# Tuning an antibody Fv against a Pseudomonas DUF1330 protein

The target, a DUF1330 domain-containing protein from Pseudomonas: MKLNVISEAHQPSPVSAVVLDGRVSQPMFGELDVRRLQLSPAVDGQPGVQVTGVKQDLARWAEVQGPTMLVAFQFQAPDASDNADALARYVADREPALTRHGGRVVISAVTERGEQWSFDGFEIIEFPSADTVGQLMQDPDYRNRTAASSAVFGGAFAMAPIQAA

The starting Fv, numbered sequentially along each chain: VH: EVQLQESGAELVRPGTSVKMSCKAAGYTFKMDFMGWVKQRPGHGLEWIGDIFLFNGAANYNEKFKGKATLTADTSSSTAYMQLSSLTSEDSALYYCARFNPIRFSNLPYWGQGTLVTVSA VL: DIVMTQSPASLSASVGETVTITCRASENIEDLLTWYQQKQGKSPQLLVYNIKRLAEGVPSRFSGSGSGTQFSLKINSLQPEDFGSYYCQHYYNLKMTFGTGTKLEIK

Predicted structure:
Amino acid sequence: MKLNVISEAHQPSPVSAVVLDGRVSQPMFGELDVRRLQLSPAVDGQPGVQVTGVKQDLARWAEVQGPTMLVAFQFQAPDASDNADALARYVADREPALTRHGGRVVISAVTERGEQWSFDGFEIIEFPSADTVGQLMQDPDYRNRTAASSAVFGGAFAMAPIQAA
Amino acid sequence: EVQLQESGAELVRPGTSVKMSCKAAGYTFKMDFMGWVKQRPGHGLEWIGDIFLFNGAANYNEKFKGKATLTADTSSSTAYMQLSSLTSEDSALYYCARFNPIRFSNLPYWGQGTLVTVSA
Amino acid sequence: DIVMTQSPASLSASVGETVTITCRASENIEDLLTWYQQKQGKSPQLLVYNIKRLAEGVPSRFSGSGSGTQFSLKINSLQPEDFGSYYCQHYYNLKMTFGTGTKLEIK
């Protein structure tokens, strides 16, 4: 199943069937010029970039109760044929640490780049609190660079809060 | 550009404590870590620990637990290190360095160092 | 704990020469190897990371290589600004370890 990501720097276009609509706050790390993300089913002629989800639980977006973080990233040497597999391996490798701190993936996906979206992928992750975000950042199973994380994170990287619009 | 400014040199007596500072200038770091490194004359570089400026959580090299205490003031973008029960082995140059372990296994930005001399 | 041993401990060379500095880890550290340059009286600066990736602004005359437990930093056509000390470094499991250092002096 394919999903479209709509990224707008100012005014959102009206789109029916949006399954995730998030307002993006000021980045906490890196550069991210995105005000709003919309995720919808792929339909011919619909604006946005192609998205391939490697892990998703989009029903959770409507039920989030804690802080939610957007993580956007570029691969060092992007190769579209391998990007989804690399992210899937990283997500699986990282999963024990995330679960230990109560983090829950809303979506982890690879993307094509577009005029308003310069990244190769993103994640949206719900946390129980801001403290658990900090605790994850200190967990060696998360913060240590591994073969799996090296395959994904080698270019631009940004983090920002995101909330249901 | 990130600039790290450390506090000035310290001449102190054995058995006392010293506290040094590291202030970031330019863009305020968030979701980033401040690492601390010791360099003695004729010795290499030795990692002391790091502190996460977002929440003040510190991580220590086991060798420096009880010797070093890391704290931070995020409103002033300043990290602190206190060394206790000073001995001649603590005479060294102490660097702070910006550290982001999640995406890099390294220290891209360093302060100028704080020289600590412990003498009777 | 991992021990990082550099060789040689010191090295004399002339401007224009090519030199190689080595770093040996006591255990396999995969690709988690970084190099720093420290000029006299200055703080260390990031030079190479992930074995062979050059940091921002580092000239292409620097190159890193190696795998597992054996790593090298090569400097082609030495320039006057290349003299100083070089350290390898490894980070894993909340622990950062530096190599013993190599001092590169002008001949």

All structures here are computer models, and their effects on binding are predicted rather than measured.

## 1. What happens with VH aspartate 50 to glycine and VL leucine 32 to phenylalanine?

The starting Fv is our template until something outperforms it. Its VH Asp50 forms a salt bridge with target Arg143, and VL Leu32 rests against target Arg145. Predicted affinity decreases, and no reliable pose emerges. The missing charge or the bulkier ring could be responsible.

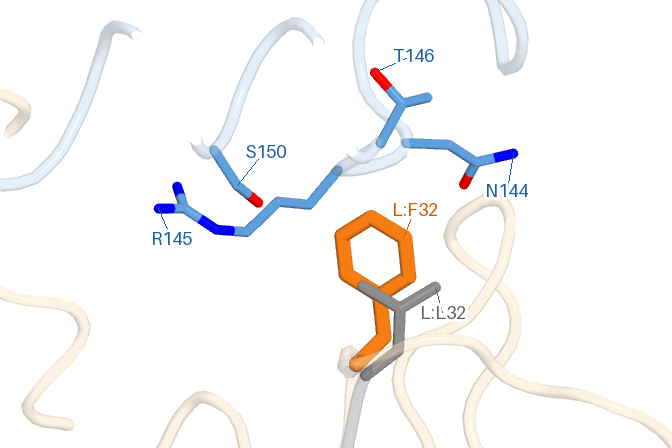
VL leucine 32 to phenylalanine, overlaid on the template's pose near target Asn144 and Arg145, with the old side chain gray, the new orange and the target blue. Each close-up shows one of several predicted models, with close polar atoms joined by dashes; the discussion ignores those that don't recur across predictions.

## 2. What about VH lysine 30 to phenylalanine and isoleucine 102 to tyrosine?

VH Lys30 grazes target Met28, while VH Ile102 packs against target Met137, Tyr142 and Arg143. The pair decreases predicted affinity. The binding pose is uncertain, though tyrosine may be too large for the isoleucine's space.

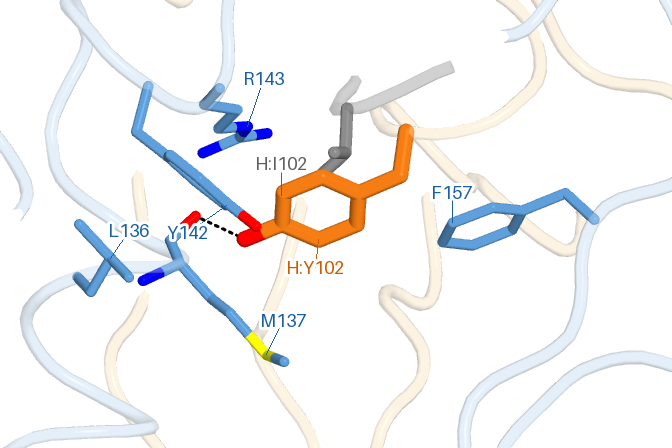
VH isoleucine 102 to tyrosine, with target Met137, Tyr142 and Arg143.

## 3. How do VH phenylalanine 33 to isoleucine and aspartate 50 to serine fare?

Both original residues meet target Arg143, and VH Phe33 also touches target Gln138. Predicted affinity decreases, again without a dependable pose. Removing two of the arginine's partners together may be too costly.

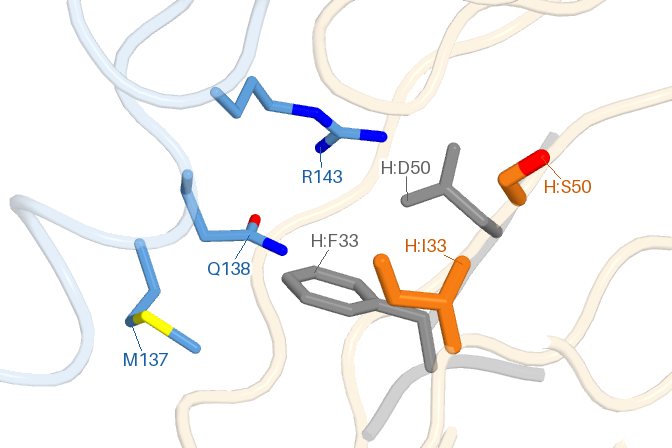
VH phenylalanine 33 to isoleucine and aspartate 50 to serine, overlaid on the template's pose beside target Gln138 and Arg143.

## 4. What follows from VH phenylalanine 29 to tyrosine and asparagine 100 to aspartate?

VH Phe29 has no consistent target contact, and VH Asn100 lies against the target's own Phe29. Predicted affinity increases, making this the template.

VH Tyr29 brushes target Met28 and Phe29, while VH Asp100 makes no lasting contact. The pose shifts: VH Arg98 and Pro101 settle against target Phe29, and the proline also reaches target Phe157. Better packing on these rings may outweigh the losses, which include the VH Asp50 salt bridge.

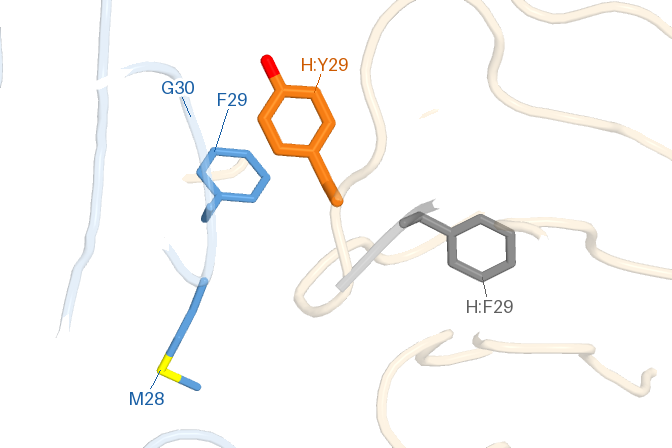
VH phenylalanine 29 to tyrosine, with target Met28, Phe29 and Gly30.

## 5. What do VH phenylalanine 33 to valine and phenylalanine 52 to leucine do?

VH Phe33 covers target Met137, Gln138 and Arg143, and VH Phe52 covers target Gly134 and Gln138. Here predicted affinity decreases sharply. No trustworthy pose results, but smaller side chains plausibly leave this helical surface poorly covered.

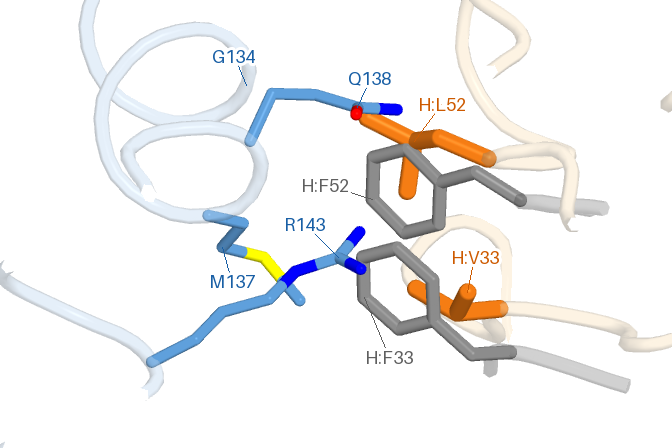
VH phenylalanine 33 to valine and phenylalanine 52 to leucine, with target Gly134, Met137, Gln138 and Arg143.

## 6. How about VH methionine 31 to leucine and VL arginine 53 to tyrosine?

VH Met31 sits among target Met28, Val133 and Met137, while VL Arg53 only skims target Ala151. With both changes predicted affinity increases, and this becomes the template.

VH Leu31 keeps the same hydrophobic neighbors, VL Tyr53 packs against target Gln76 and Ala151, and VH Phe54 gains target Asp131 and Gly134. The tyrosine's broad face and the less flexible leucine could both contribute.

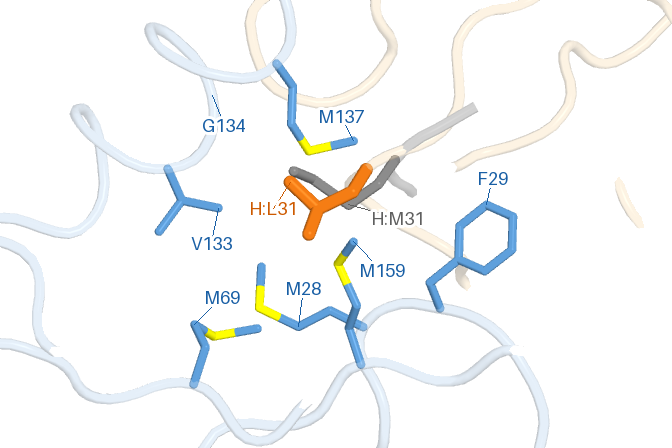
VH methionine 31 to leucine, with target Met28, Val133 and Met137.

## 7. What comes of VH leucine 31 to serine and VL tyrosine 49 to arginine?

VH Leu31 occupies that hydrophobic patch. VL Tyr49, a framework residue, hydrogen-bonds to target Gln76 and leans on Ala151. The result is a decrease in predicted affinity.

VL Arg49 keeps the bond and adds one to the backbone of target Phe153, but loses Ala151. VH Ser31 hardly reaches the patch. Extra hydrogen bonding apparently cannot replace the nonpolar packing.

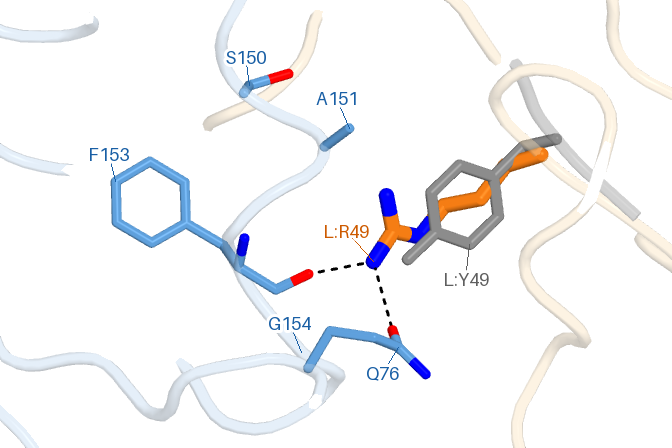
VL tyrosine 49 to arginine, with target Gln76, Ala151 and Phe153.

## 8. What about VH phenylalanine 52 to valine and VL tyrosine 92 to tryptophan?

VH Phe52 spans target Gly134, Met137 and Gln138, and VL Tyr92 touches target Asn144. Predicted affinity decreases steeply.

VL Trp92 retains Asn144, but VH Val52 holds only Gln138. The pose moves, restoring the VH Asp50 salt bridge while separating VH Leu31 from target Met137. Glycine leaves a flat spot on a helix, which a ring probably covers better than valine does.

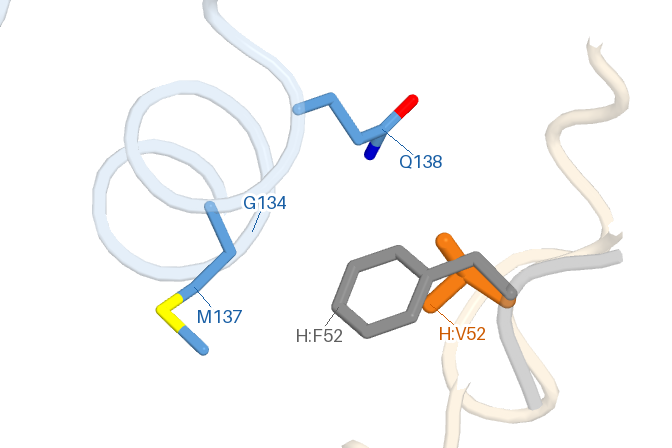
VH phenylalanine 52 to valine, with target Gly134, Met137 and Gln138.

## 9. How do VH phenylalanine 52 to leucine and VL leucine 94 to arginine work together?

VH Phe52 lies across the same helix, and VL Leu94 contacts target Pro140. There is a large decrease in predicted affinity, and the pose is unresolved. Losing the ring may hurt, as may placing a positive charge near target Arg143.

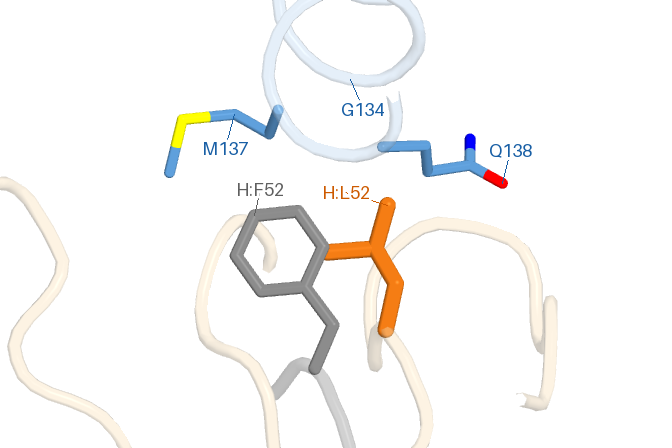
VH phenylalanine 52 to leucine, beside target Gly134, Met137 and Gln138.

## 10. What happens when VH phenylalanine 52 to leucine joins VH phenylalanine 104 to glycine?

VH Phe52 covers target Gly134, Met137 and Gln138, while VH Phe104 presses on target Arg143. Predicted affinity decreases substantially.

In a shifted pose, VH Leu52 keeps only Gln138, VH Gly104 has no stable contact, and VH Asn55 loses its hydrogen bond to Gln138. Every design replacing VH Phe52 has suffered heavily, suggesting that the ring matters, although it is never changed alone.

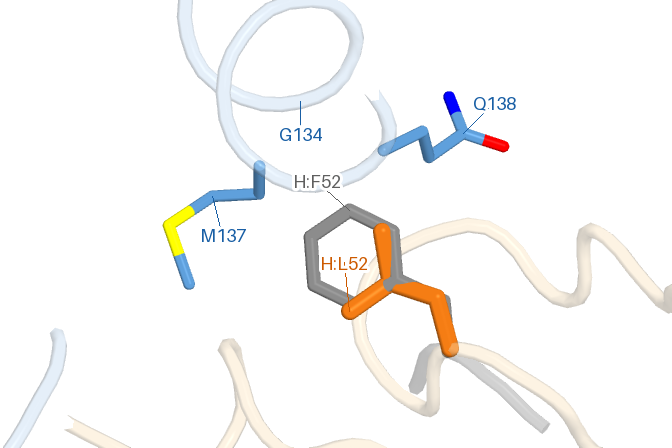
VH phenylalanine 52 to leucine, with target Gly134, Met137 and Gln138.

## 11. What do VH phenylalanine 54 to methionine and asparagine 55 to glutamine bring?

VH Phe54 rests on target Asp131 and Gly134, and VH Asn55 hydrogen-bonds to target Gln138. These changes decrease predicted affinity.

VH Gln55 preserves the bond, while VH Met54 just brushes target Ala130. Both new side chains are more flexible, which could carry a cost, but the contacts do not settle the cause.

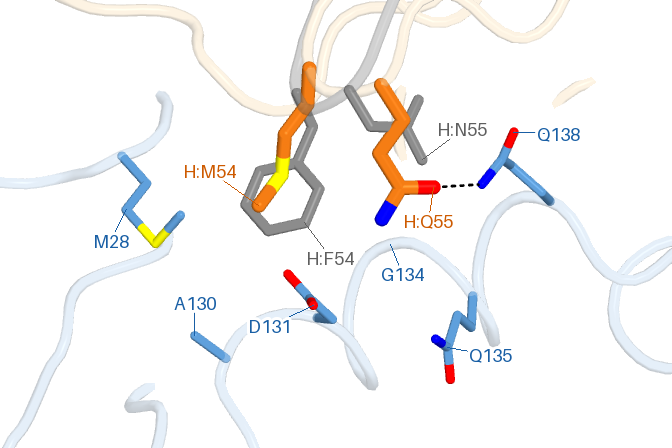
VH phenylalanine 54 to methionine and asparagine 55 to glutamine, with target Ala130, Asp131, Gly134 and Gln138.

## 12. How do VH phenylalanine 104 to serine and VL tyrosine 53 to aspartate fare?

VH Phe104 packs against target Arg143, and VL Tyr53 against target Gln76 and Ala151. Predicted affinity decreases.

VH Ser104 merely grazes target Arg145, and VL Asp53 has no regular partner. The pose shifts, parting VH Pro101 from target Phe157. Small polar side chains seem unable to replace the rings, even with the VH Asp50 salt bridge back.

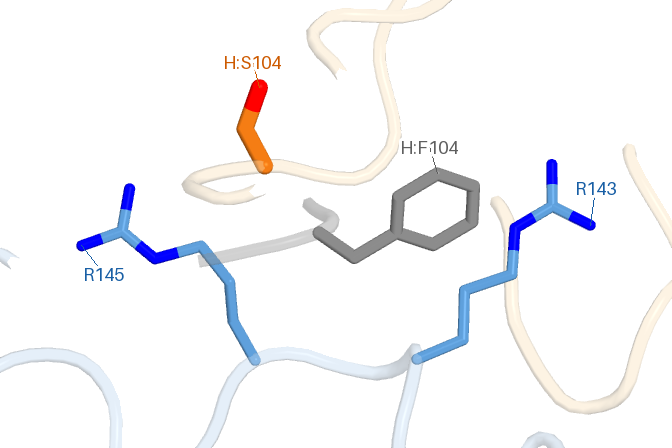
VH phenylalanine 104 to serine, with target Arg143 and Arg145.

## 13. What follows from VH isoleucine 102 to tryptophan and VL tyrosine 49 to leucine?

VH Ile102 nestles among target Tyr90, Phe153 and Phe157, while VL Tyr49 holds target Gln76 and Ala151. Together, the changes decrease predicted affinity.

VH Trp102 keeps Phe157 and reaches target Val71, Met137, Tyr142 and Met159, but the pose moves. VL Leu49 cannot supply the hydroxyl's hydrogen bond, and VL Asn50 loses its bond to the backbone of target Ala147. The extra bulk may come at the expense of VL's grip.

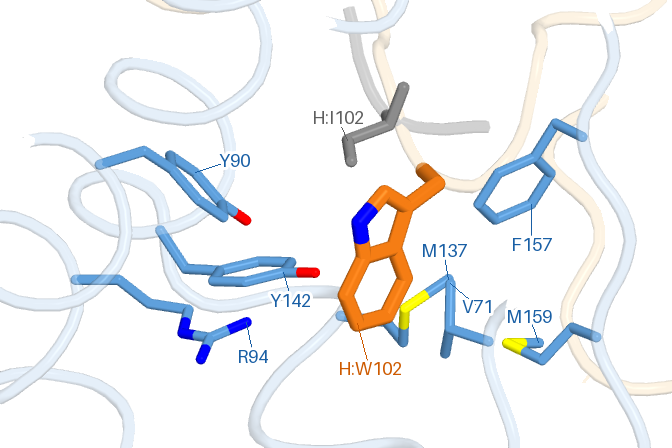
VH isoleucine 102 to tryptophan, with target Tyr90, Met137, Tyr142 and Phe157.

## 14. What about VH arginine 98 to threonine and proline 101 to leucine?

Both original residues touch target Phe29, and VH Pro101 also meets target Phe157. Predicted affinity decreases with this pair.

VH Thr98 falls out of contact, and VH Leu101 trades Phe157 for target Met137. VL also loses contacts at target Ala147 and Ala151, perhaps because proline's rigidity helps position the VH loop between the chains and the target.

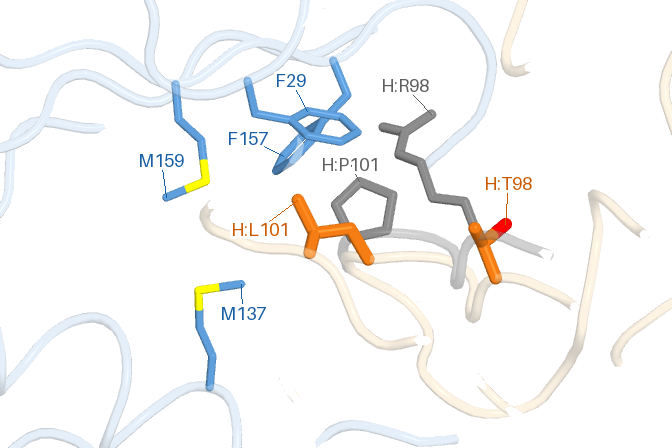
VH arginine 98 to threonine and proline 101 to leucine, with target Phe29, Met137 and Phe157.

## 15. What do VH phenylalanine 33 to tryptophan and proline 101 to leucine do?

VH Phe33 contacts target Met137 and Gln138, and VH Pro101 bridges target Phe29 and Phe157. The outcome is decreased predicted affinity.

VH Trp33 retains only Gln138, so the larger ring buys no extra coverage. VH Leu101 again swaps Phe157 for Met137, which may be a poor exchange.

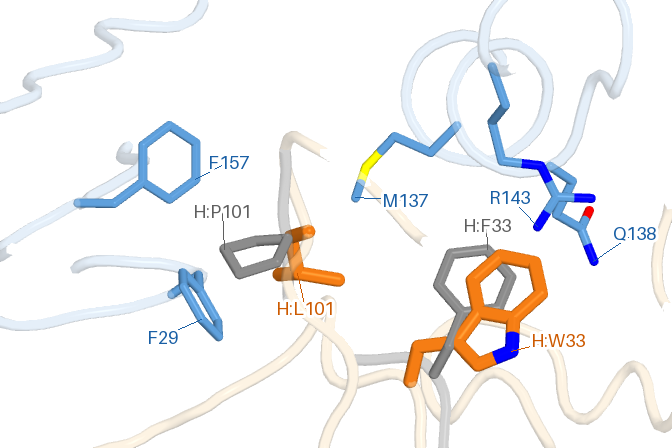
VH phenylalanine 33 to tryptophan and proline 101 to leucine, with target Phe29, Met137, Gln138 and Phe157.

## 16. What comes of VH phenylalanine 54 to leucine and VL isoleucine 51 to alanine?

VH Phe54 lies on target Asp131 and Gly134, while VL Ile51 has no persistent target contact. Predicted affinity increases, and both changes enter the template.

Neither new residue touches the target consistently, so the benefit looks indirect. VL Lys52 gains a salt bridge with target Asp79, VL Tyr53 moves from target Gln76 to Pro78, and VH Arg103 packs against target Phe153. The smaller alanine may let its loop settle differently, though the two changes are not tested separately.

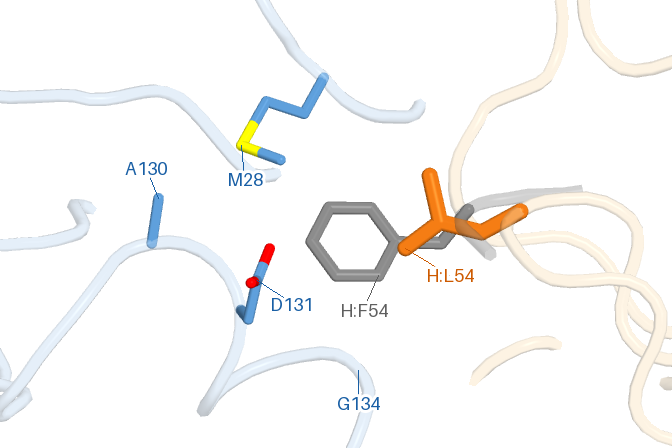
VH phenylalanine 54 to leucine, with target Ala130, Asp131 and Gly134.

## What does this target want from a binder?

Design 16 is the best overall, with predicted affinity far above the start and a moderately confident modelled interface. It carries VH Tyr29, Leu31, Leu54 and Asp100, plus VL Ala51 and Tyr53.

Its sequence: VH: EVQLQESGAELVRPGTSVKMSCKAAGYTYKLDFMGWVKQRPGHGLEWIGDIFLLNGAANYNEKFKGKATLTADTSSSTAYMQLSSLTSEDSALYYCARFDPIRFSNLPYWGQGTLVTVSA VL: DIVMTQSPASLSASVGETVTITCRASENIEDLLTWYQQKQGKSPQLLVYNAKYLAEGVPSRFSGSGSGTQFSLKINSLQPEDFGSYYCQHYYNLKMTFGTGTKLEIK

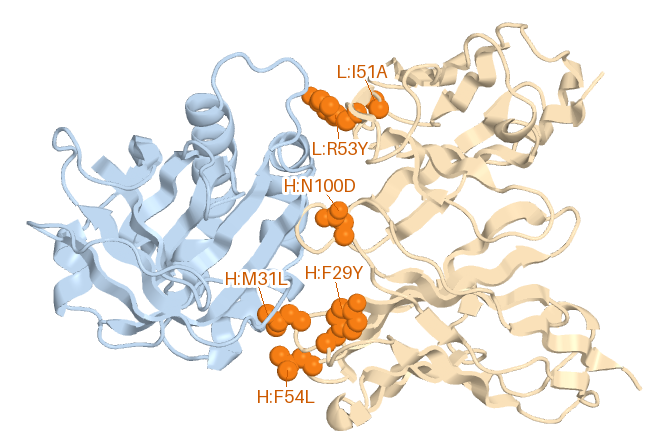
The final complex, with the target pale blue, the binder pale orange and the changed side chains as orange spheres.

Because the changes come in pairs, each position's role is an inference. The predictions favor phenylalanine at VH 52, 33 and 104, covering the target from Gly134 to Arg143, and a hydrophobic residue such as leucine at VH 31 against target Met28 and Met137. They also favor VH Arg98 on target Phe29, with compact VH Pro101 and Ile102 among the target's aromatic rings.

In VL, the predictions favor tyrosines at 49 and 53 around target Ala151. Polar partners complete the modelled interface: VH Asn55 for target Gln138, VL Tyr91 for Arg143, VL Asn93 for Asn144, VL Asn50 for the Ala147 backbone and VL Lys52 for Asp79.

The predictions argue against shrinking VH Phe52 above all, and also against enlarging VH Ile102 or trading packing residues for small polar ones. Nor do they reward chasing the salt bridge between VH Asp50 and target Arg143, which returns only in designs with lower predicted affinity.